Our target was a GrxA family glutaredoxin from Pseudaeromonas, one of the small proteins that carry out thiol–disulfide exchange. The site lay around its Cys-Pro-Tyr-Cys motif and took in the neighbouring helices and loops.

The target sequence: MEKVTIYGKPMCPYCDMAVSVCRQKGFEFEYIDIFAKQMSIADLHDIVGKPVRTVPQIFVGDQHIGGYTDFAAWLTEQGQA

The starting design, an antibody Fv: VH: QVQLVQSGAEVKKPGSSVKVSCKASGGSIRDFAISWVRQAPGQGLEWMGWIDSRFGFTNYAQKFQGRVIITADESSNTAYMELNSLKSEDTAVYYCAKMEIKEPPVDDDDNDGAFDIWGQGTMVTVSS VL: DIVLTQTPLSLPVSLGDQASISCRSSQSLLTYFGKNLLHWYLQKPGQSPKLLIYKASDRESGVPDRFSGSGSGTDFTLKISRVEAEDLGVYFCSQSYDYKAFTFGAGTKLELK

Structure prediction before any mutation:
């Protein structure tokens, strides 16, 4: 399975949840705190390639999965729920 | 307009368990978190934990870790709080309360964590 | 855990008085985007708590404008411009800054002299 990348920020329960799932499942992952990286919403739009306004934003390899709800659904489809 | 209706009062012996229900109406428990808060007689409020029912994701107060189990059943639109190994100091009114939980905007803090709707409370008395 | 200290614990008033209740937090409740995650509840005798003010200063729907909240960081105040009989009860402040360990103040009982 390719590396999971999670863009998040402080005070974000679903960001914490995404990290927790990756640790529980043993996925290789990277958590990027957008505040620590001084990223704007425009920077996130550029990375995703379309308008997004919320966190988390989750990638598996180069594939944009979406937010936590999308990630949970994607895991179910992969048989890893 | 969401309403939360709780199960009736219970009298329990020390060492036993209690399971309190919290049924939502006017909205789906998929759309918000349910928090549990208790109040001993003549005392203040004490948070116990919350659940996001869509994912079964829970957070428990450290004091209750290992004794409390919070669950939800989306088909009956009901949340539950089970407290095990009851002691006399667990005598309290137990409340469920609604709070908003969602993916916050990149540029704002949209989750406030206020408890905007409360159940009527359930008295649990623990005595020998 | 974040400790909330309310003063006074008991506030005797006459109807029509202005009332002021303080809540002090052991750490700042101010978020990166300038929101104070401090809330106020009223519990009338025999009732569940009801949300009055959230994020320090925002009135919940249906709450009269005689209630106002103010403050930032660690020091917060709830004011009632003219106390009515329906305002009597116990007022609690609460913080959600630590969403893994919500805490409440001990309460302030607003009661008639």
């Amino acid at each position: 399975m390719e590396k999971v990348t999670i863009y998040g920020k402080p005070m974000c329960p679903y960001c914490d949840m995404a990290v927790s799932v990756c640790r529980q499942k043993g996925f290789e992952f990277e958590y990027i705190d957008i505040f620590a990286k001084q990223m704007s919403i425009a920077d996130l739009h550029d990375i995703v390639g379309k308008p997004v306004r919320t966190v988390p934003q989750i990638f598996v390899g180069d594939q944009h999965i979406g937010g936590y709800t999308d990630f949970a659904a994607w895991l179910t489809e992969q048989g890893q729920a | 307009q969401v309403q939360l209706v709780q199960s009736g009062a219970e009298v329990k012996k020390p060492g036993s368990s209690v399971k309190v229900s919290c049924k939502a109406s006017g909205g789906s428990i998929r759309d918000f978190a349910i928090s549990w808060v208790r109040q001993a007689p003549g005392q203040g409020l004490e948070w116990m934990g919350w659940i996001d029912s869509r994912f079964g994701f829970t957070n428990y107060a450290q004091k209750f870790q290992g004794r409390v189990i919070i669950t939800a059943d989306e088909s009956s639109n009901t949340a539950y709080m089970e407290l095990n190994s009851l002691k006399s100091e667990d005598t309290a009114v137990y409340y469920c309360a609604k709070m908003e939980i969602k993916e916050p905007p990149v540029d704002d803090d949209d989750n406030d964590g206020a408890f905007d709707i409360w159940g009527q409370g359930t008295m649990v008395t623990v005595s020998s | 855990d974040i400790v909330l200290t309310q003063t006074p614990l008991s506030l005797p008033v006459s109807l029509g008085d202005q009332a002021s209740i303080s809540c002090r937090s052991s750490q700042s409740l101010l978020t990166y985007f300038g929101k104070n995650l401090l809330h106020w509840y009223l519990q009338k005798p025999g009732q569940s708590p009801k949300l009055l003010i959230y994020k320090a200063s925002d009135r919940e729907s249906g709450v009269p404008d005689r209630f106002s909240g103010s403050g930032s960081g660690t020091d917060f105040t709830l004011k009632i411009s003219r106390v009515e009989a329906e305002d009597l009860g116990v007022y609690f402040c609460s913080q959600s800054y630590d969403y893994k360990a919500f805490t409440f103040g001990a309460g302030t009982k607003l009661e008639l002299k």

Every structure and effect described here came from computation, and remains a plausible but untested prediction. I'll mark binder residues HC or LC, for heavy or light chain, numbered sequentially along each chain; unmarked residues are the target's.

At the start, the long CDR-H3 loop made backbone hydrogen bonds from HC Pro104 to Val55 and from HC Val106 to Arg53. Aromatic rings in CDR-H2 covered Met17 and Tyr68, while the light chain met Met11, Asp16 and Phe35.

The first trial combined HC Pro104→Val and HC Val106→Phe, after which the predicted affinity was lower. Both backbone bonds survived, but the new valine no longer packed against Val55, and the phenylalanine gave up packing on Arg53 and Thr54 while reaching Ser40. Farther off, HC Asp52 lost its hydrogen bond to Tyr14. Perhaps the bulkier loop sat differently.

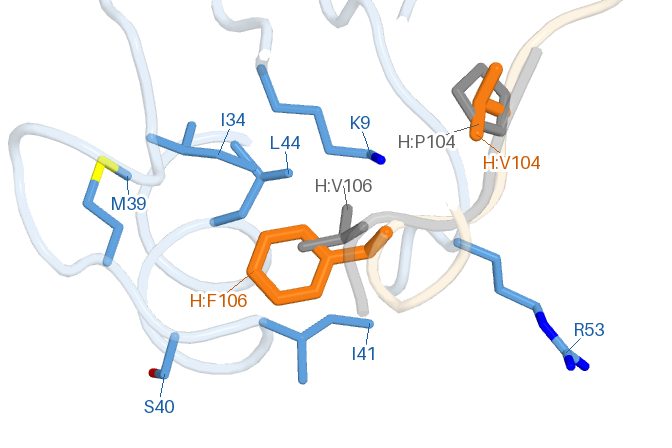
HC Val106→Phe and HC Pro104→Val, with old side chains gray, new ones orange, and target residues including Lys9, Ile34, Ile41 and Arg53 blue. Throughout, dashed lines are the polar contacts of just the one model drawn; the text counts only contacts that most of the models share.

In trial two, the variant with HC Ile101→Glu and LC Thr31→Val was expected to associate far less readily than the starting design. The isoleucine had rested on Pro13 and Tyr14, whereas the threonine only grazed Met11. The variant could not be placed reliably, so I can only infer that a charge was unwelcome against those two rings.

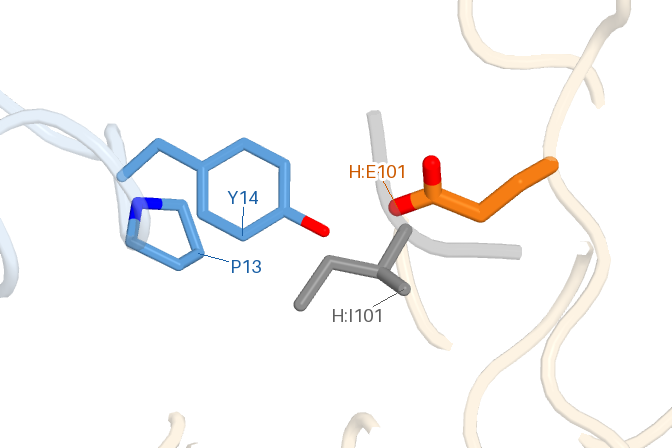
HC Ile101→Glu, laid onto the earlier design's pose, beside target Pro13 and Tyr14.

Trial three brought HC Pro104→Arg and LC Tyr99→Asp. The effect on the modelled hold? Far looser. The proline had nestled among Lys9, Cys12 and Val55, and the tyrosine, in CDR-L3, had covered Met11 and Pro13 and hydrogen-bonded to Asp16. No dependable structure emerged, but each mutation could have brought like charges together: arginine near Lys9, aspartate near Asp16.

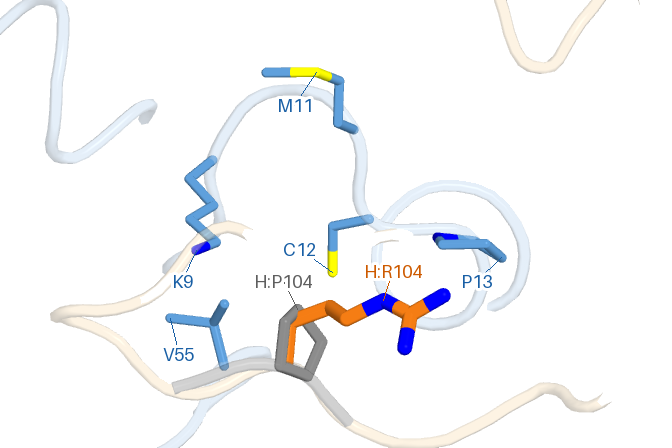
HC Pro104→Arg, with target Lys9, Cys12 and Val55.

Trial four, HC Pro105→Arg with HC Val106→Ile, gave a stronger predicted binder than the starting design. The isoleucine kept the backbone bond to Arg53 and traded Ile34 for Leu44 and Val52, suggesting that its extra carbon filled this hydrophobic patch better. The arginine preserved a backbone bond to Lys9, although its charge sat close to that of Arg53. Both mutations went forward in the best design so far.

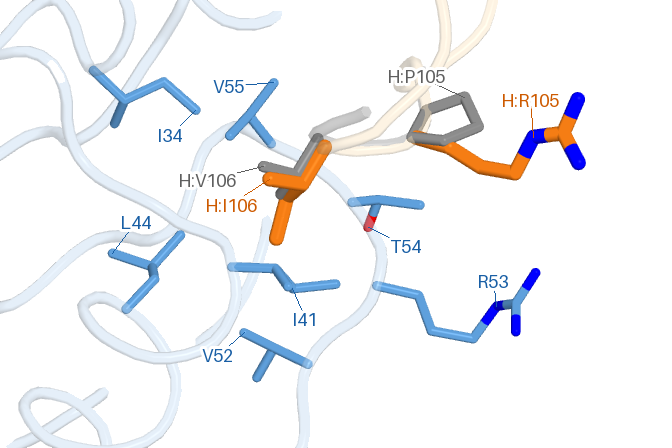
HC Val106→Ile and HC Pro105→Arg, with target Ile41, Leu44, Val52 and Arg53.

After HC Arg105→Tyr and LC Phe33→Tyr, in trial five, the computed affinity fell below that of the best design so far. HC Tyr105 removed the like-charge pairing and lay against Arg53 and Thr54, while LC Tyr33, in CDR-L1, still met Phe35. These contacts did not explain the loss.

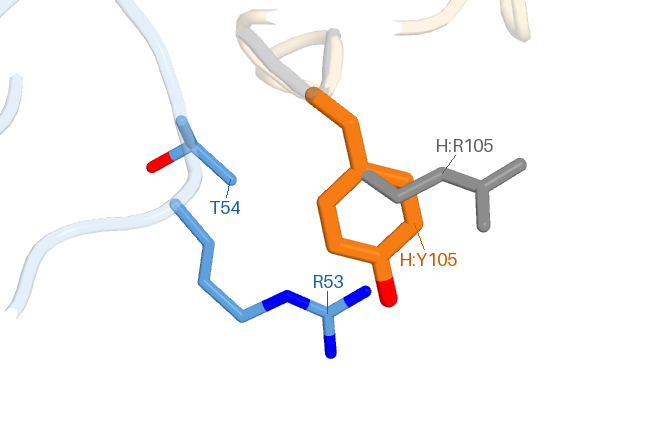
HC Arg105→Tyr beside target Arg53 and Thr54.

Trial six paired HC Phe55→Arg with LC Phe33→Leu, and this variant was predicted to associate much less readily. The heavy-chain ring had lain against Tyr14, Tyr68 and Ala72, and the light-chain ring against Phe35. There was no trustworthy pose to inspect, but removing both rings and putting a charge on a largely nonpolar surface was a plausible cause.

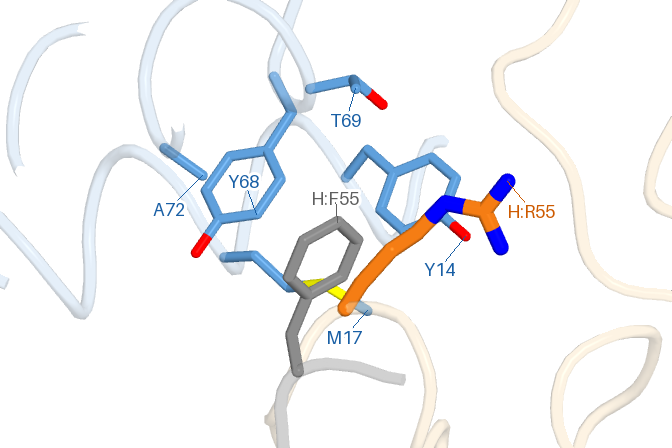
HC Phe55→Arg, superimposed on the earlier design's pose, near target Tyr14, Tyr68 and Ala72.

In trial seven the mutations were HC Phe55→Trp and LC Tyr99→Pro, and the modelled grip was looser. Tryptophan kept the old ring's partners and added Thr69. Proline, however, retained only Met11, giving up Pro13 and the hydrogen bonds to Asp16 and the Cys12 backbone. The neighbouring salt bridge from LC Lys100 to Asp16 also went, so light-chain losses may have dominated.

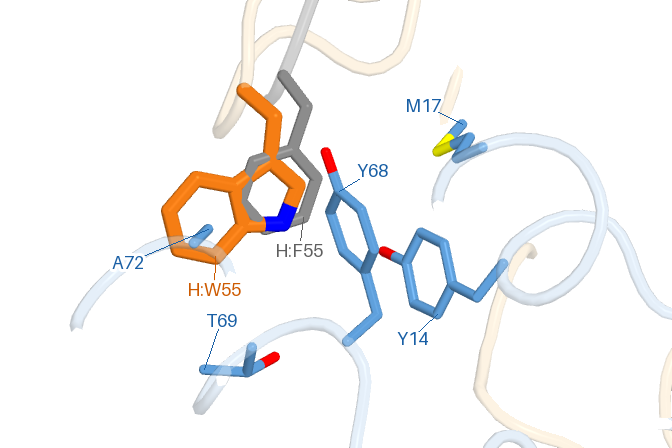
HC Phe55→Trp, with target Tyr14, Tyr68, Thr69 and Ala72.

Trial eight put HC Phe55→Trp with LC Tyr32→Thr, making a weaker predicted binder than the best design so far. Here tryptophan added Met17, and threonine still touched Phe35 as the tyrosine had. Elsewhere, HC Asp109 lost its salt bridge to Lys9, and LC Tyr99 its bond to Cys12. Two setbacks cast suspicion on tryptophan, though it was never tested alone.

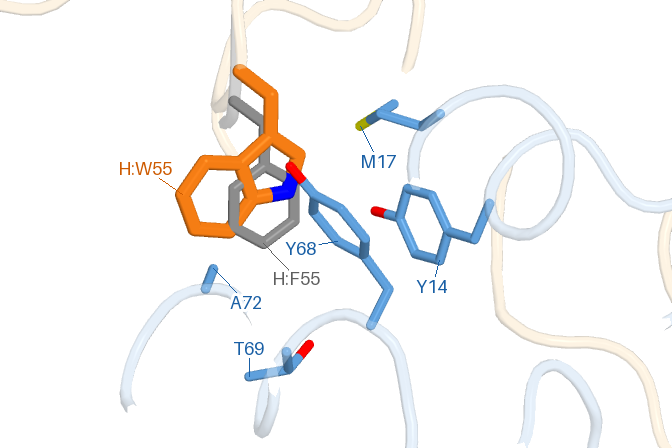
HC Phe55→Trp, with target Tyr14, Met17, Tyr68 and Ala72.

After trial nine's HC Arg54→Pro and LC Tyr99→Phe, the expected affinity was about the same. The arginine, in CDR-H2, had by then only brushed Thr69, and proline found no lasting contact. Phenylalanine lost the hydrogen bonds to Cys12 and Asp16 but stayed against Met11, Pro13 and Asp16, which suggested that the ring mattered more than its hydroxyl. Neither mutation was kept.

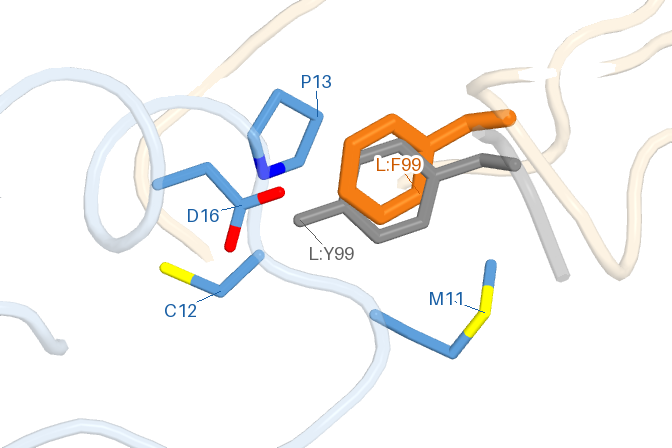
LC Tyr99→Phe beside target Met11, Cys12, Pro13 and Asp16.

With HC Phe57→Thr and HC Arg105→Pro, the tenth trial's variant was predicted to associate far less readily. The ring had spanned Met17 and Ser20; threonine reached only Met17, and HC Trp50 slipped off Pro13. The restored proline kept the backbone bond to Lys9. Poorer coverage of the helix probably contributed, though the reversion may have cost something too.

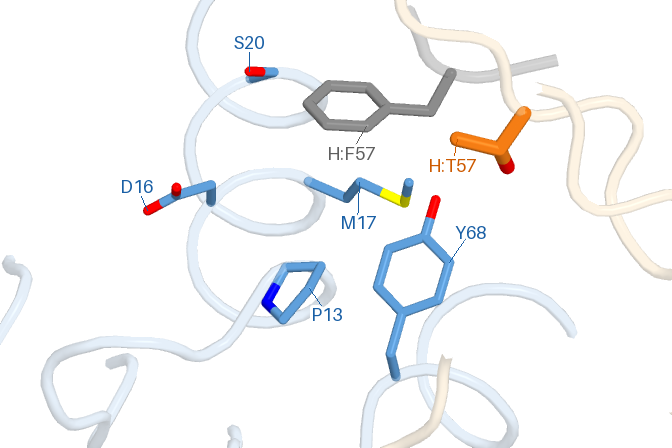
HC Phe57→Thr, with target Pro13, Met17 and Ser20.

Trial eleven introduced HC Phe57→Asn and HC Pro104→Phe. And the computed hold? Much looser. A small polar group replaced the ring on Met17 and Ser20, while a large ring replaced the compact proline beside Cys12. Lost packing and crowding were both possible, but the variant's position was too uncertain to tell.

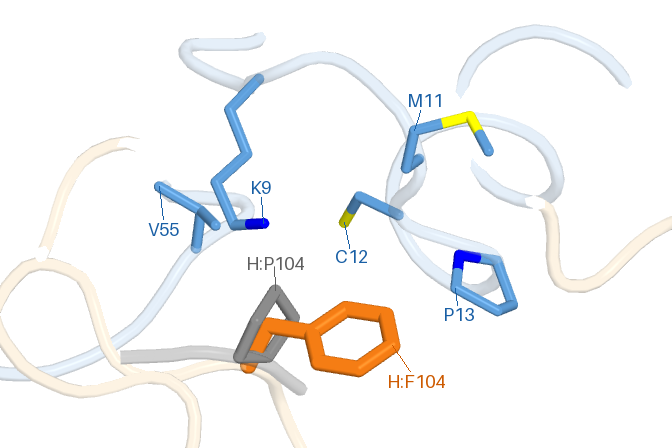
HC Pro104→Phe, with target Lys9, Cys12 and Val55.

In trial twelve, HC Ile106→Val with LC Tyr99→Val made a weaker binder in the prediction. HC Val106 no longer reached Leu44 or Val52, and LC Val99 merely skimmed Asp16, without the tyrosine's packing or hydrogen bonds. Both side chains seemed too short for the surfaces they faced.

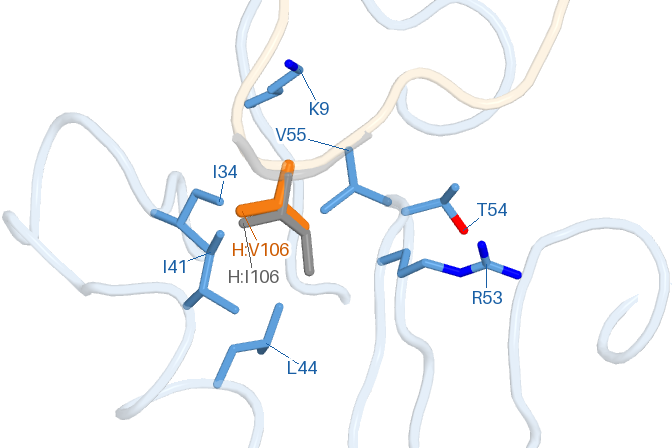
HC Ile106→Val, with target Ile41, Leu44, Arg53 and Thr54.

After HC Phe57→Tyr and HC Pro104→Ser, in trial thirteen, the predicted affinity was higher. Tyrosine kept a ring on Met17 and Ser20. Serine packed only against Cys12 but preserved the backbone bond to Val55. Next door, HC Glu103 exchanged Pro56 for Thr54 and Gly67, while in CDR-H2, HC Arg54 settled on Thr69 and HC Phe55 left Tyr14. Releasing the proline may have let the loop seat better, though the credit could not be divided. This became the best design so far.

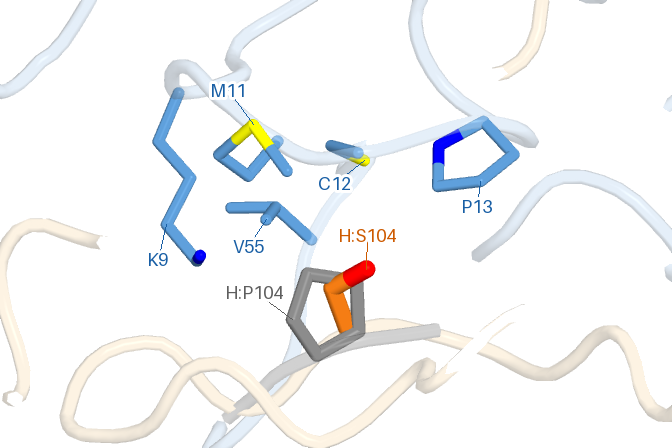
HC Pro104→Ser, with target Lys9, Cys12 and Val55.

Trial fourteen carried HC Ile101→Leu and LC Leu30→Val, and was expected to associate more readily than that design. The isoleucine had engaged Tyr14 through packing and a backbone hydrogen bond. Leucine lacked that bond but spread across Pro13, Tyr14 and Met17, so its different branching may have suited the surface. Neither residue at LC position 30 touched the target consistently. Both mutations were carried forward.

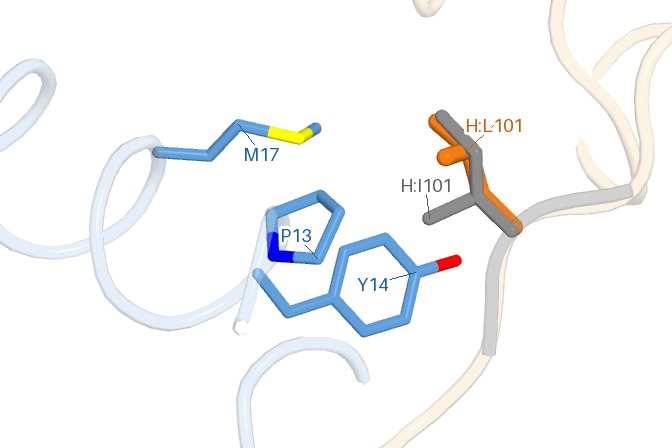
HC Ile101→Leu beside target Pro13, Tyr14 and Met17.

In trial fifteen the mutations were HC Ser104→Gly and LC Tyr97→Asp, and the modelled hold was far looser. Glycine kept the bond to Val55 but lost Cys12, while aspartate, like the tyrosine before it, hardly reached Met11. Despite some gains elsewhere, HC Phe55 came away from Val21 and Leu75, and HC Leu101 from Met17. A floppier loop or the new charge could have been responsible.

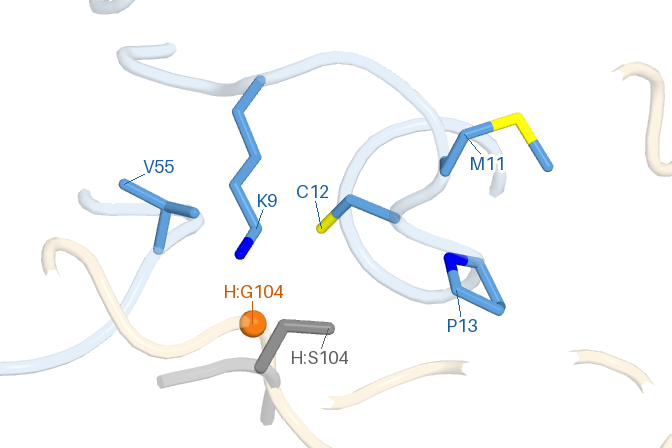
HC Ser104→Gly, with target Lys9, Cys12 and Val55.

So the best design overall came from trial fourteen, and was predicted to bind far better than the start, with a confidently modelled interface. It carried HC Phe57→Tyr, HC Ile101→Leu, HC Pro104→Ser, HC Pro105→Arg, HC Val106→Ile and LC Leu30→Val.

Its sequence: VH: QVQLVQSGAEVKKPGSSVKVSCKASGGSIRDFAISWVRQAPGQGLEWMGWIDSRFGYTNYAQKFQGRVIITADESSNTAYMELNSLKSEDTAVYYCAKMELKESRIDDDDNDGAFDIWGQGTMVTVSS VL: DIVLTQTPLSLPVSLGDQASISCRSSQSLVTYFGKNLLHWYLQKPGQSPKLLIYKASDRESGVPDRFSGSGSGTDFTLKISRVEAEDLGVYFCSQSYDYKAFTFGAGTKLELK

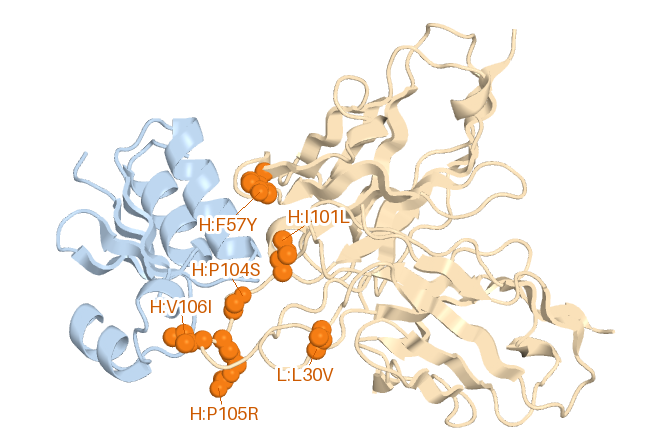
The whole final complex, with the target pale blue, the binder pale orange, and side chains that differ from the start as orange spheres.

What, then, did this target want? Mutations always came in pairs, so each preference is an inference. The predictions favored a CDR-H3 whose backbone bonded to Val55 and Arg53, with hydrophobic side chains on either side: leucine at HC 101 over Pro13, Tyr14 and Met17, and isoleucine at HC 106 against Ile34 and Ile41. Between them, they favored a small serine at HC 104 and, despite the nearby Arg53, arginine at HC 105.

Around that core, they favored aromatic rings: phenylalanine at HC 55 against Tyr68, tyrosine at HC 57 on Met17, either ring at LC 99 over Met11 and Pro13, and the original pair at LC 32 and 33 on Phe35. The final interface also used HC Glu103 against the backbone of Tyr68 and Thr69, and salt bridges from HC Asp109 to Lys9 and LC Lys100 to Asp16, though none of these was varied. The predictions argued against putting charges on the hydrophobic patches, shrinking the aromatic side chains, enlarging HC 55 to tryptophan or HC 106 to phenylalanine, and placing either bulk or glycine at HC 104.